Scientist: The target is a DUF1854 domain-containing protein from Sulfuriferula, possibly just one domain of it: MLDIIQNAKAQWCYTDSEGQQHVDVVAVRAFPLSAPEQGVSIVSSAGHELQWIEDLAHLDNASQMTLATLLAQREFMPEILSINTVSSYATPSVWAVMTDKGETEFTLKGEEDIRRLTHTRLLIADSNGLQFVINDIEKLDHASRRRLDRFL

The starting design is a 68-residue minibinder: MSAEEELHEAADEIGEEFDDANQIMFAVRILVEDAVAEGRLDESIEEIDRLYFELILRAFRKRDELRQ

The two are predicted to dock like this:
């Protein structure tokens, strides 16, 4: 049984077999290309491997559901295809977007939550910590690009 | 410098630039995918998986050093 729970700050906390608590852990697939369902590591915020899980099917059901949630939260990243409206060009601003997962709205708390990965690719964090990606700003429609540029 | 050494330096830069764990993991993924697509890595799929995992840990360690 894995002892992983969320604290009041929505951080995942892992308690190891010696009773030591590790705050803000992540789950990482060790073989994402060759064997994505085999091998998951629980990693500390300091980049240290805390627990190796060779086969998720060997965990009890509660632990499997918790790990699946943790992985899904780290792997879910909708791609913004268009920016349909923004509530304000001053943050906080509510963005209505079309994504590859469907239409949604989110709140951008500050312009610092827009981070550039490459000259054309951006990551955008919403007020709840959900990550959105713009894979190529040069492929956005003209109106979407103009809305985005006001925040850059 | 080898492609692998360049990727290790880039992982350090990712750890210096980003604080959010999801951004770090995604940036490292892009780093590796771009290297593969550009033909800069000729390792097996298993070796690339292992490199990807090592780069994630390295970026987190760099971030942690800077938080100290």
């Amino acid at each position: 049984m894995l002892d992983i729970i969320q604290n009041a700050k929505a951080q995942w906390c892992y308690t190891d077999s010696e009773g030591q608590q590790h705050v803000d852990v992540v789950a990482v697939r060790a073989f994402p290309l060759s064997a994505p369902e085999q091998g998951v590591s629980i990693v500390s915020s300091a980049g240290h491997e805390l627990q190796w899980i060779e086969d998720l099917a060997h965990l009890d059901n509660a632990s499997q559901m918790t790990l699946a949630t943790l992985l899904a939260q780290r792997e879910f990243m909708p791609e913004i295809l268009s920016i349909n409206t923004v509530s304000s060009y001053a943050t906080p601003s509510v963005w209505a977007v079309m994504t590859d997962k469907g239409e949604t709205e989110f709140t951008l708390k500050g312009e610092e939550d827009i981070r550039r990965l490459t000259h054309t690719r951006l990551l955008i964090a919403d007020s709840n910590g959900l990550q959105f990606v713009i894979n190529d700003i040069e492929k956005l429609d003209h109106a979407s690009r103009r809305r985005l540029d006001r925040f850059l | 410098m080898s492609a692998e050494e360049e990727l290790h330096e880039a992982a350090d830069e990712i750890g210096e630039e980003f604080d959010d764990a999801n951004q770090i993991m995604f940036a490292v993924r892009i780093l590796v995918e771009d290297a593969v697509a550009e033909g800069r890595l000729d390792e097996s799929i298993e070796e690339i998986d292992r490199l990807y995992f090592e780069l994630i840990l390295r970026a987190f360690r760099k971030r942690d050093e800077l938080r100290q």

Where does it sit?

Colleague: Binder helix 2 and the preceding loop lie against target R74, M77, R115, L117, L123 and Q131. Helix 3 covers the target's F31 to S34 loop and reaches another loop around S45 and G47. Every structure and outcome here is a prediction, with no binding measurements behind it.

Scientist: We compare each variant with the best design so far, the reference. What about D49E+L57S?

Colleague: Binder D49 lies against target F31, P32 and L33 and hydrogen-bonds to L33 and S34, while L57 touches target V43 and G47. The modelled interface deteriorates sharply, leaving no reliable placement. A longer acid may miss those bonds, and serine gives up hydrophobic surface, but either change could be responsible.

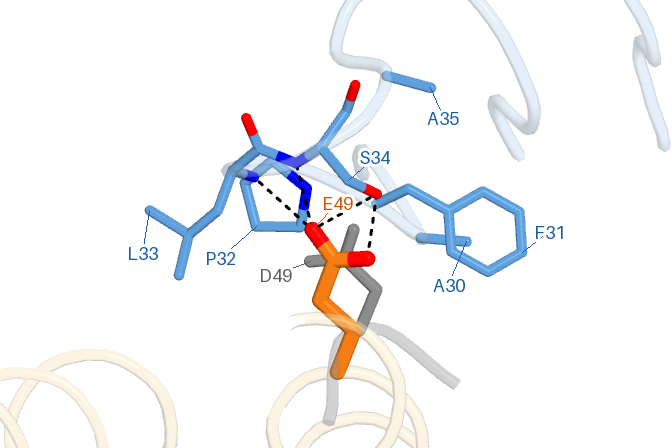
D49E near target F31 to S34, with the old side chain gray, the new one orange and target residues blue. Dashes in these pictures mark polar contacts in a single prediction; the text goes by what most predictions agree on, which may be fewer bonds.

Scientist: And A21N, in helix 2?

Colleague: The alanine only grazes target V26 and R74. This change is predicted to boost binding, so it enters the reference. Asparagine hydrogen-bonds to target D24, including its backbone, and rests on V26. Its amide probably supplies polar contacts that a methyl group cannot.

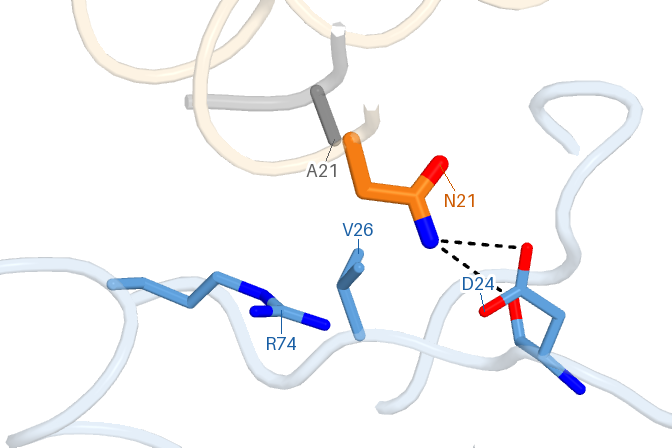
A21N with target D24, V26 and R74.

Scientist: What happens with F18V+I56A?

Colleague: Loop residue F18 leans on target R115 and L117, and I56 just brushes target V28. Computed binding goes down steeply. Valine hardly reaches target L123, binder N22 loses its hydrogen bond to target R74, and binder R29 approaches that same positive residue. Losing the aromatic ring is a plausible cause, though I56A may contribute.

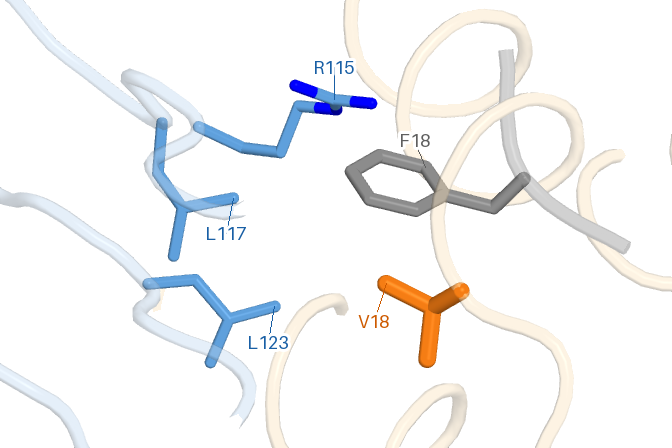
F18V with target R115, L117 and L123.

Scientist: How does R63Q fare?

Colleague: R63, in helix 3, hydrogen-bonds to the backbone of target S45. The swap is predicted to diminish binding greatly. Glutamine scarcely meets S45, and binder R61 no longer rests on target G47. The shorter, neutral side chain seems unable to hold this loop.

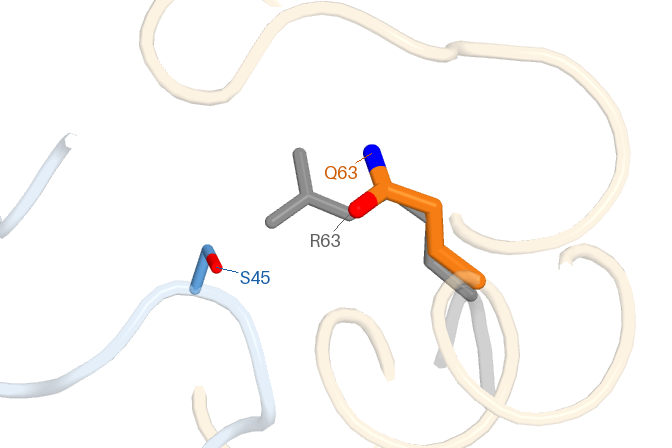
R63Q beside target S45.

Scientist: Take F26W+D64M.

Colleague: In this reference, F26 sits against target R74 through M77 and Q131, and D64 touches target A46. The modelled interface deteriorates. Tryptophan hydrogen-bonds to the R74 backbone but leaves F76 and Q131, and binder Q23 loses target L123. Methionine still touches A46. The larger ring may fit less well, though its effect is not isolated.

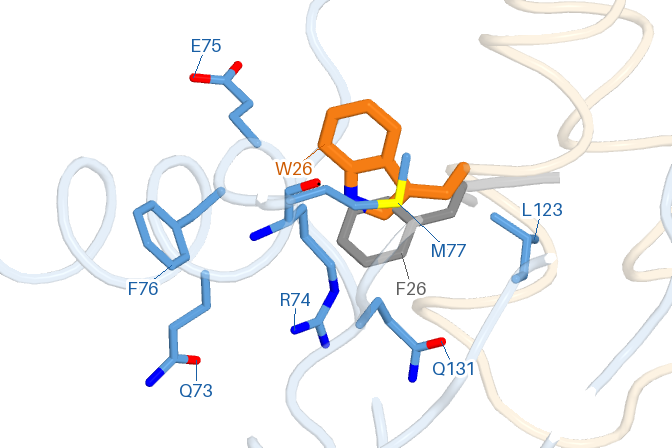
F26W with target R74, E75, F76, M77 and Q131.

Scientist: What about R63A?

Colleague: That again replaces the arginine bonded to the target's S45 backbone, and computed binding goes far down. Alanine makes no lasting contact, and binder R61 again slips off target G47. Together with glutamine, this suggests the position needs a long hydrogen-bond donor, perhaps a charged one.

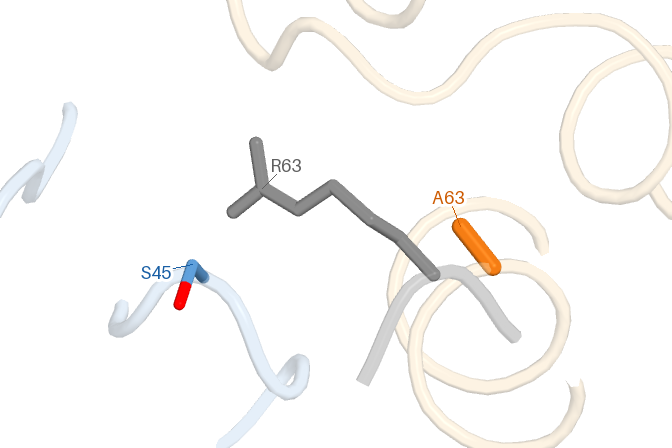
R63A beside target S45.

Scientist: And N21K?

Colleague: N21 bonds to target D24 and touches V26. The modelled interface deteriorates severely, and the binder has no dependable position. Lysine might seem a natural partner for aspartate, but the site probably needs the compact amide's geometry more than an opposite charge.

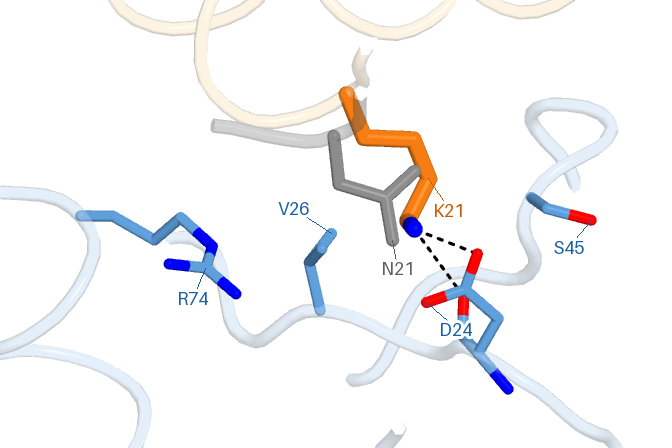
N21K with target D24, V26, S45 and R74.

Scientist: What does F26P do?

Colleague: It replaces the ring lying against target R74 through M77 and Q131, and is predicted to diminish binding. Proline keeps only M77 and Q131, and binder Q23 loses target L123. It offers less surface and lacks the backbone NH a helix uses, either of which could explain the decline.

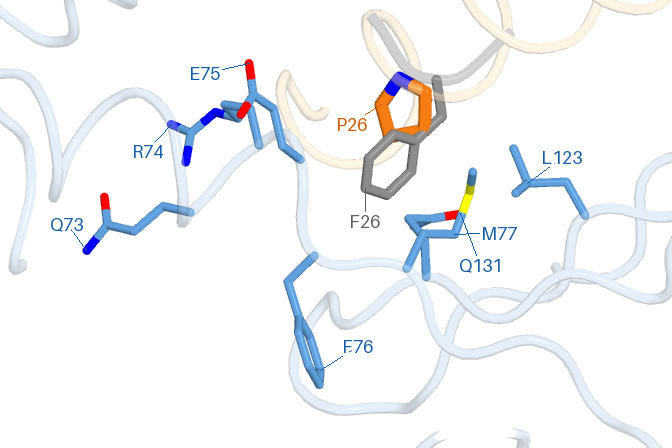
F26P with target R74, F76, M77 and Q131.

Scientist: Consider N21T+F26E.

Colleague: These replace the amide bonded to target D24 and the ring beside target M77. Computed binding goes down heavily, with no trustworthy arrangement of the complex. Threonine may be too short for the bonds, and glutamate brings charge to a largely hydrophobic patch. Their shares cannot be separated.

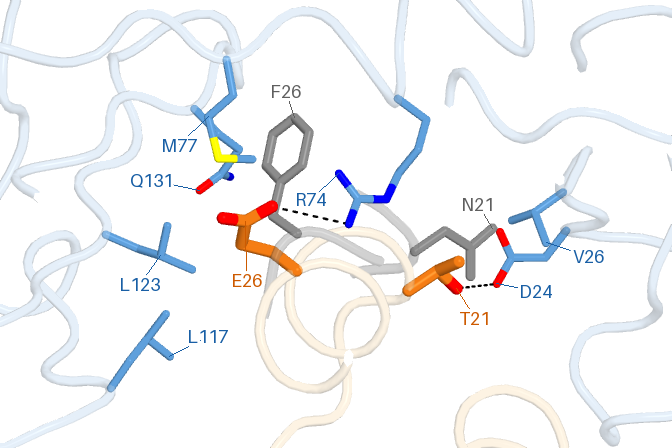
N21T+F26E with target D24, V26, M77, L117 and L123.

Scientist: How about I30V+F60L?

Colleague: I30 contacts target M77, L117 and R121, while F60 covers target V26, V43 and G47. The modelled interface improves, and both changes join the reference. Valine keeps L117 and R121, and leucine keeps only G47. Smaller hydrophobic side chains may let the helices settle better, but the contacts alone do not explain the gain.

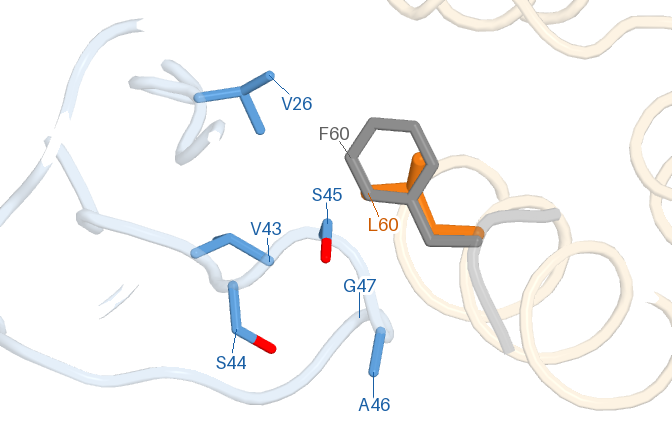
F60L with target V26, V43 and G47.

Scientist: What of E17K+Q23L+I45D?

Colleague: E17 has a backbone hydrogen bond and a salt bridge to target R115. Q23 touches target L123 and bonds to Q131, and I45 rests on target L33 and S34. Computed binding is essentially unchanged, so the reference stays. Lysine loses the salt bridge but keeps the backbone bond and adds one to the target's R116 backbone. Leucine and aspartate keep their neighbours, minus the Q131 bond. Gains and losses may cancel.

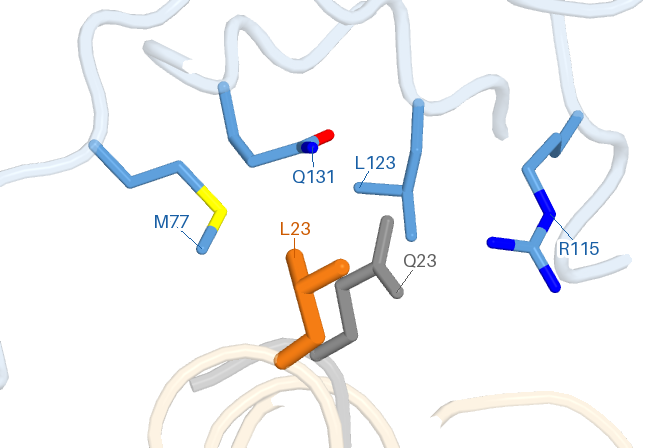
Q23L with target L123 and Q131.

Scientist: And E17L+D20Y+R63K?

Colleague: E17 pairs with target R115, D20 skims target Q131, and R63 holds the target's S45 backbone. The combination is predicted to diminish binding. Leucine keeps just the backbone bond to R115, tyrosine spreads over target A125, G129 and Q131, and lysine still bonds to S45. Added contacts evidently guarantee nothing, and no single cause stands out.

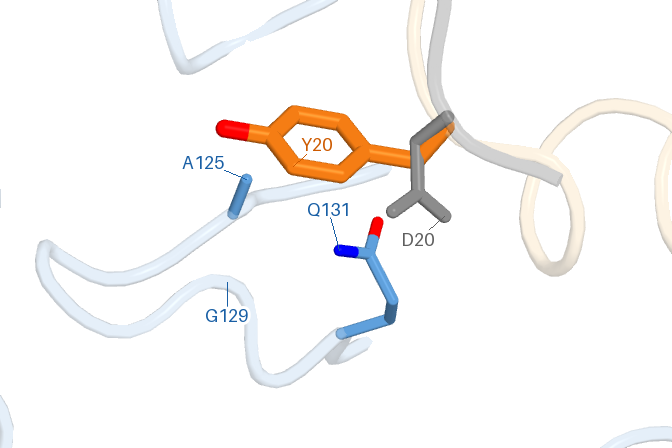
D20Y with target A125, G129 and Q131.

Scientist: What about Q23L+K62R?

Colleague: Q23 touches target L123 and bonds to Q131, whereas K62 has no persistent partner on the target. Computed binding goes down a long way. Leucine stays on both residues without the bond, and arginine also finds no partner. Since Q23L appeared in a neutral variant, the lost bond is an incomplete explanation.

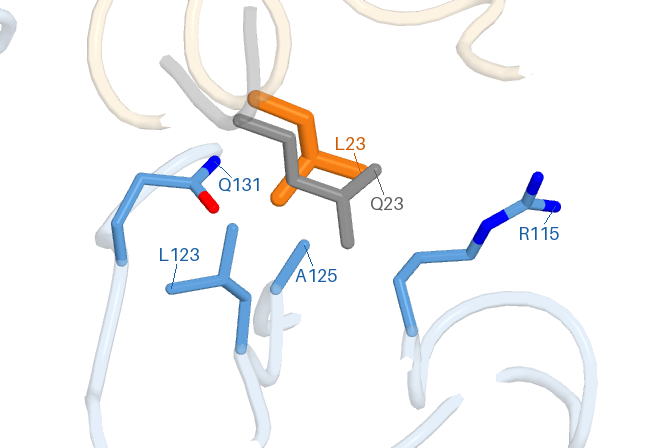
Q23L with target R115, L123, A125 and Q131.

Scientist: How does D20K+F26Y+Y52F turn out?

Colleague: D20 lightly meets target Q131, F26 now nestles among target M77, L117, L123 and V133, and Y52 lies on target P32. The modelled interface deteriorates drastically, with no convincing placement. A hydroxyl may be costly in that hydrophobic patch, but the charge reversal or the hydroxyl lost at 52 could also matter.

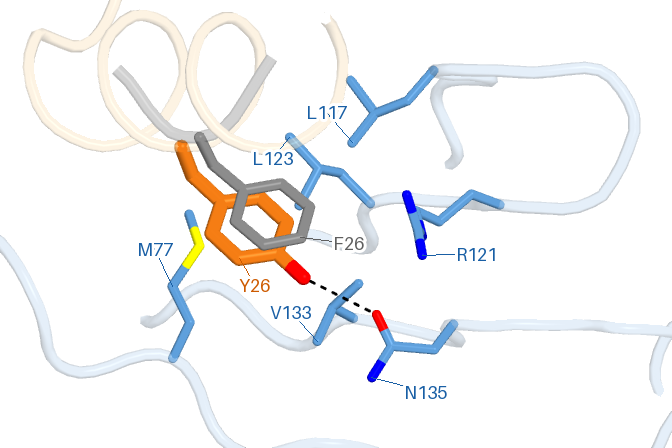
F26Y with target M77, L117, L123 and V133.

Scientist: And E17D alone?

Colleague: E17 holds target R115 by both backbone bond and salt bridge. Computed binding stays about level, and the change is not kept. Aspartate retains only the backbone bond, which suggests the salt bridge is dispensable.

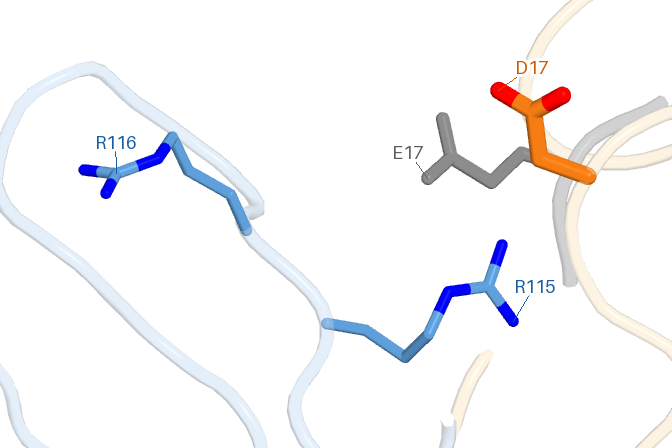
E17D with target R115 and R116.

Scientist: What about M25F+I45D+D64E?

Colleague: M25 touches target R74, I45 target L33 and S34, and D64 target A46. Together the changes are predicted to boost binding, making this the reference. Phenylalanine keeps R74 and extends onto target V26 and V28, while binder I56 leaves V28. The acids keep their predecessors' contacts, and binder E46 gains target S34. The ring's wider hydrophobic coverage is a likely reason, though no variant isolates it.

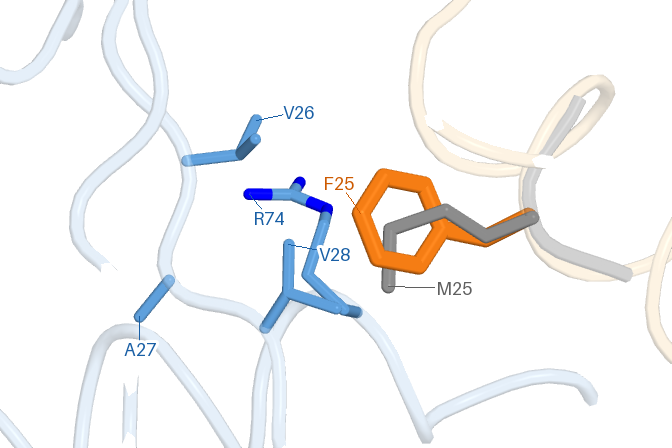
M25F with target V26, V28 and R74.

Scientist: Which design is best overall?

Colleague: That one, carrying A21N+M25F+I30V+I45D+F60L+D64E. Its modelled interface is confident and greatly improved over the start: MSAEEELHEAADEIGEEFDDNNQIFFAVRVLVEDAVAEGRLDESDEEIDRLYFELILRALRKREELRQ

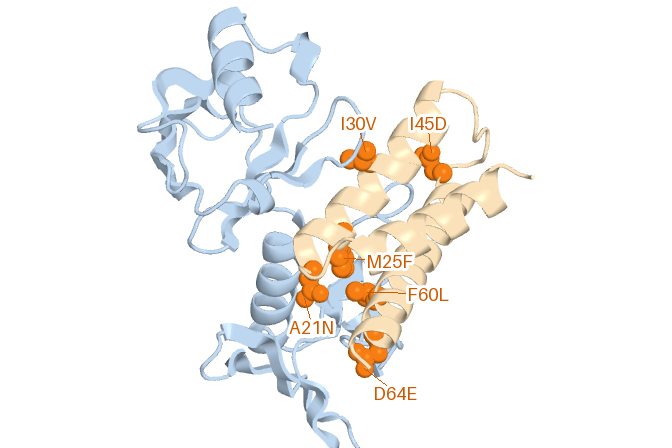
The final complex, with the target pale blue, the binder pale orange and side chains that differ from the start as orange spheres.

Scientist: So what does this target want from a binder?

Colleague: The predictions favor hydrophobic packing flanked by well-placed hydrogen bonds. The clearest preferences, from single changes, are asparagine at binder 21 for target D24 and arginine at 63 for the target's S45 backbone. Phenylalanine at 26 suits target M77, L117, L123 and V133, and every variant replacing it does worse.

With less certainty, because changes came together, they favor phenylalanine at binder 18 against target R115 and L117 and at 25 over target V26 and V28. The same goes for aspartate at 49 on the target's F31 to S34 loop, leucine at 57, and modest hydrophobic side chains at 30 and 60. Position 17 appears to work mainly through its backbone, and 45 accepts aspartate.

They argue against lysine at binder 21, proline at 26 and short or neutral replacements at 63, and more tentatively against polar or bulkier groups at 26.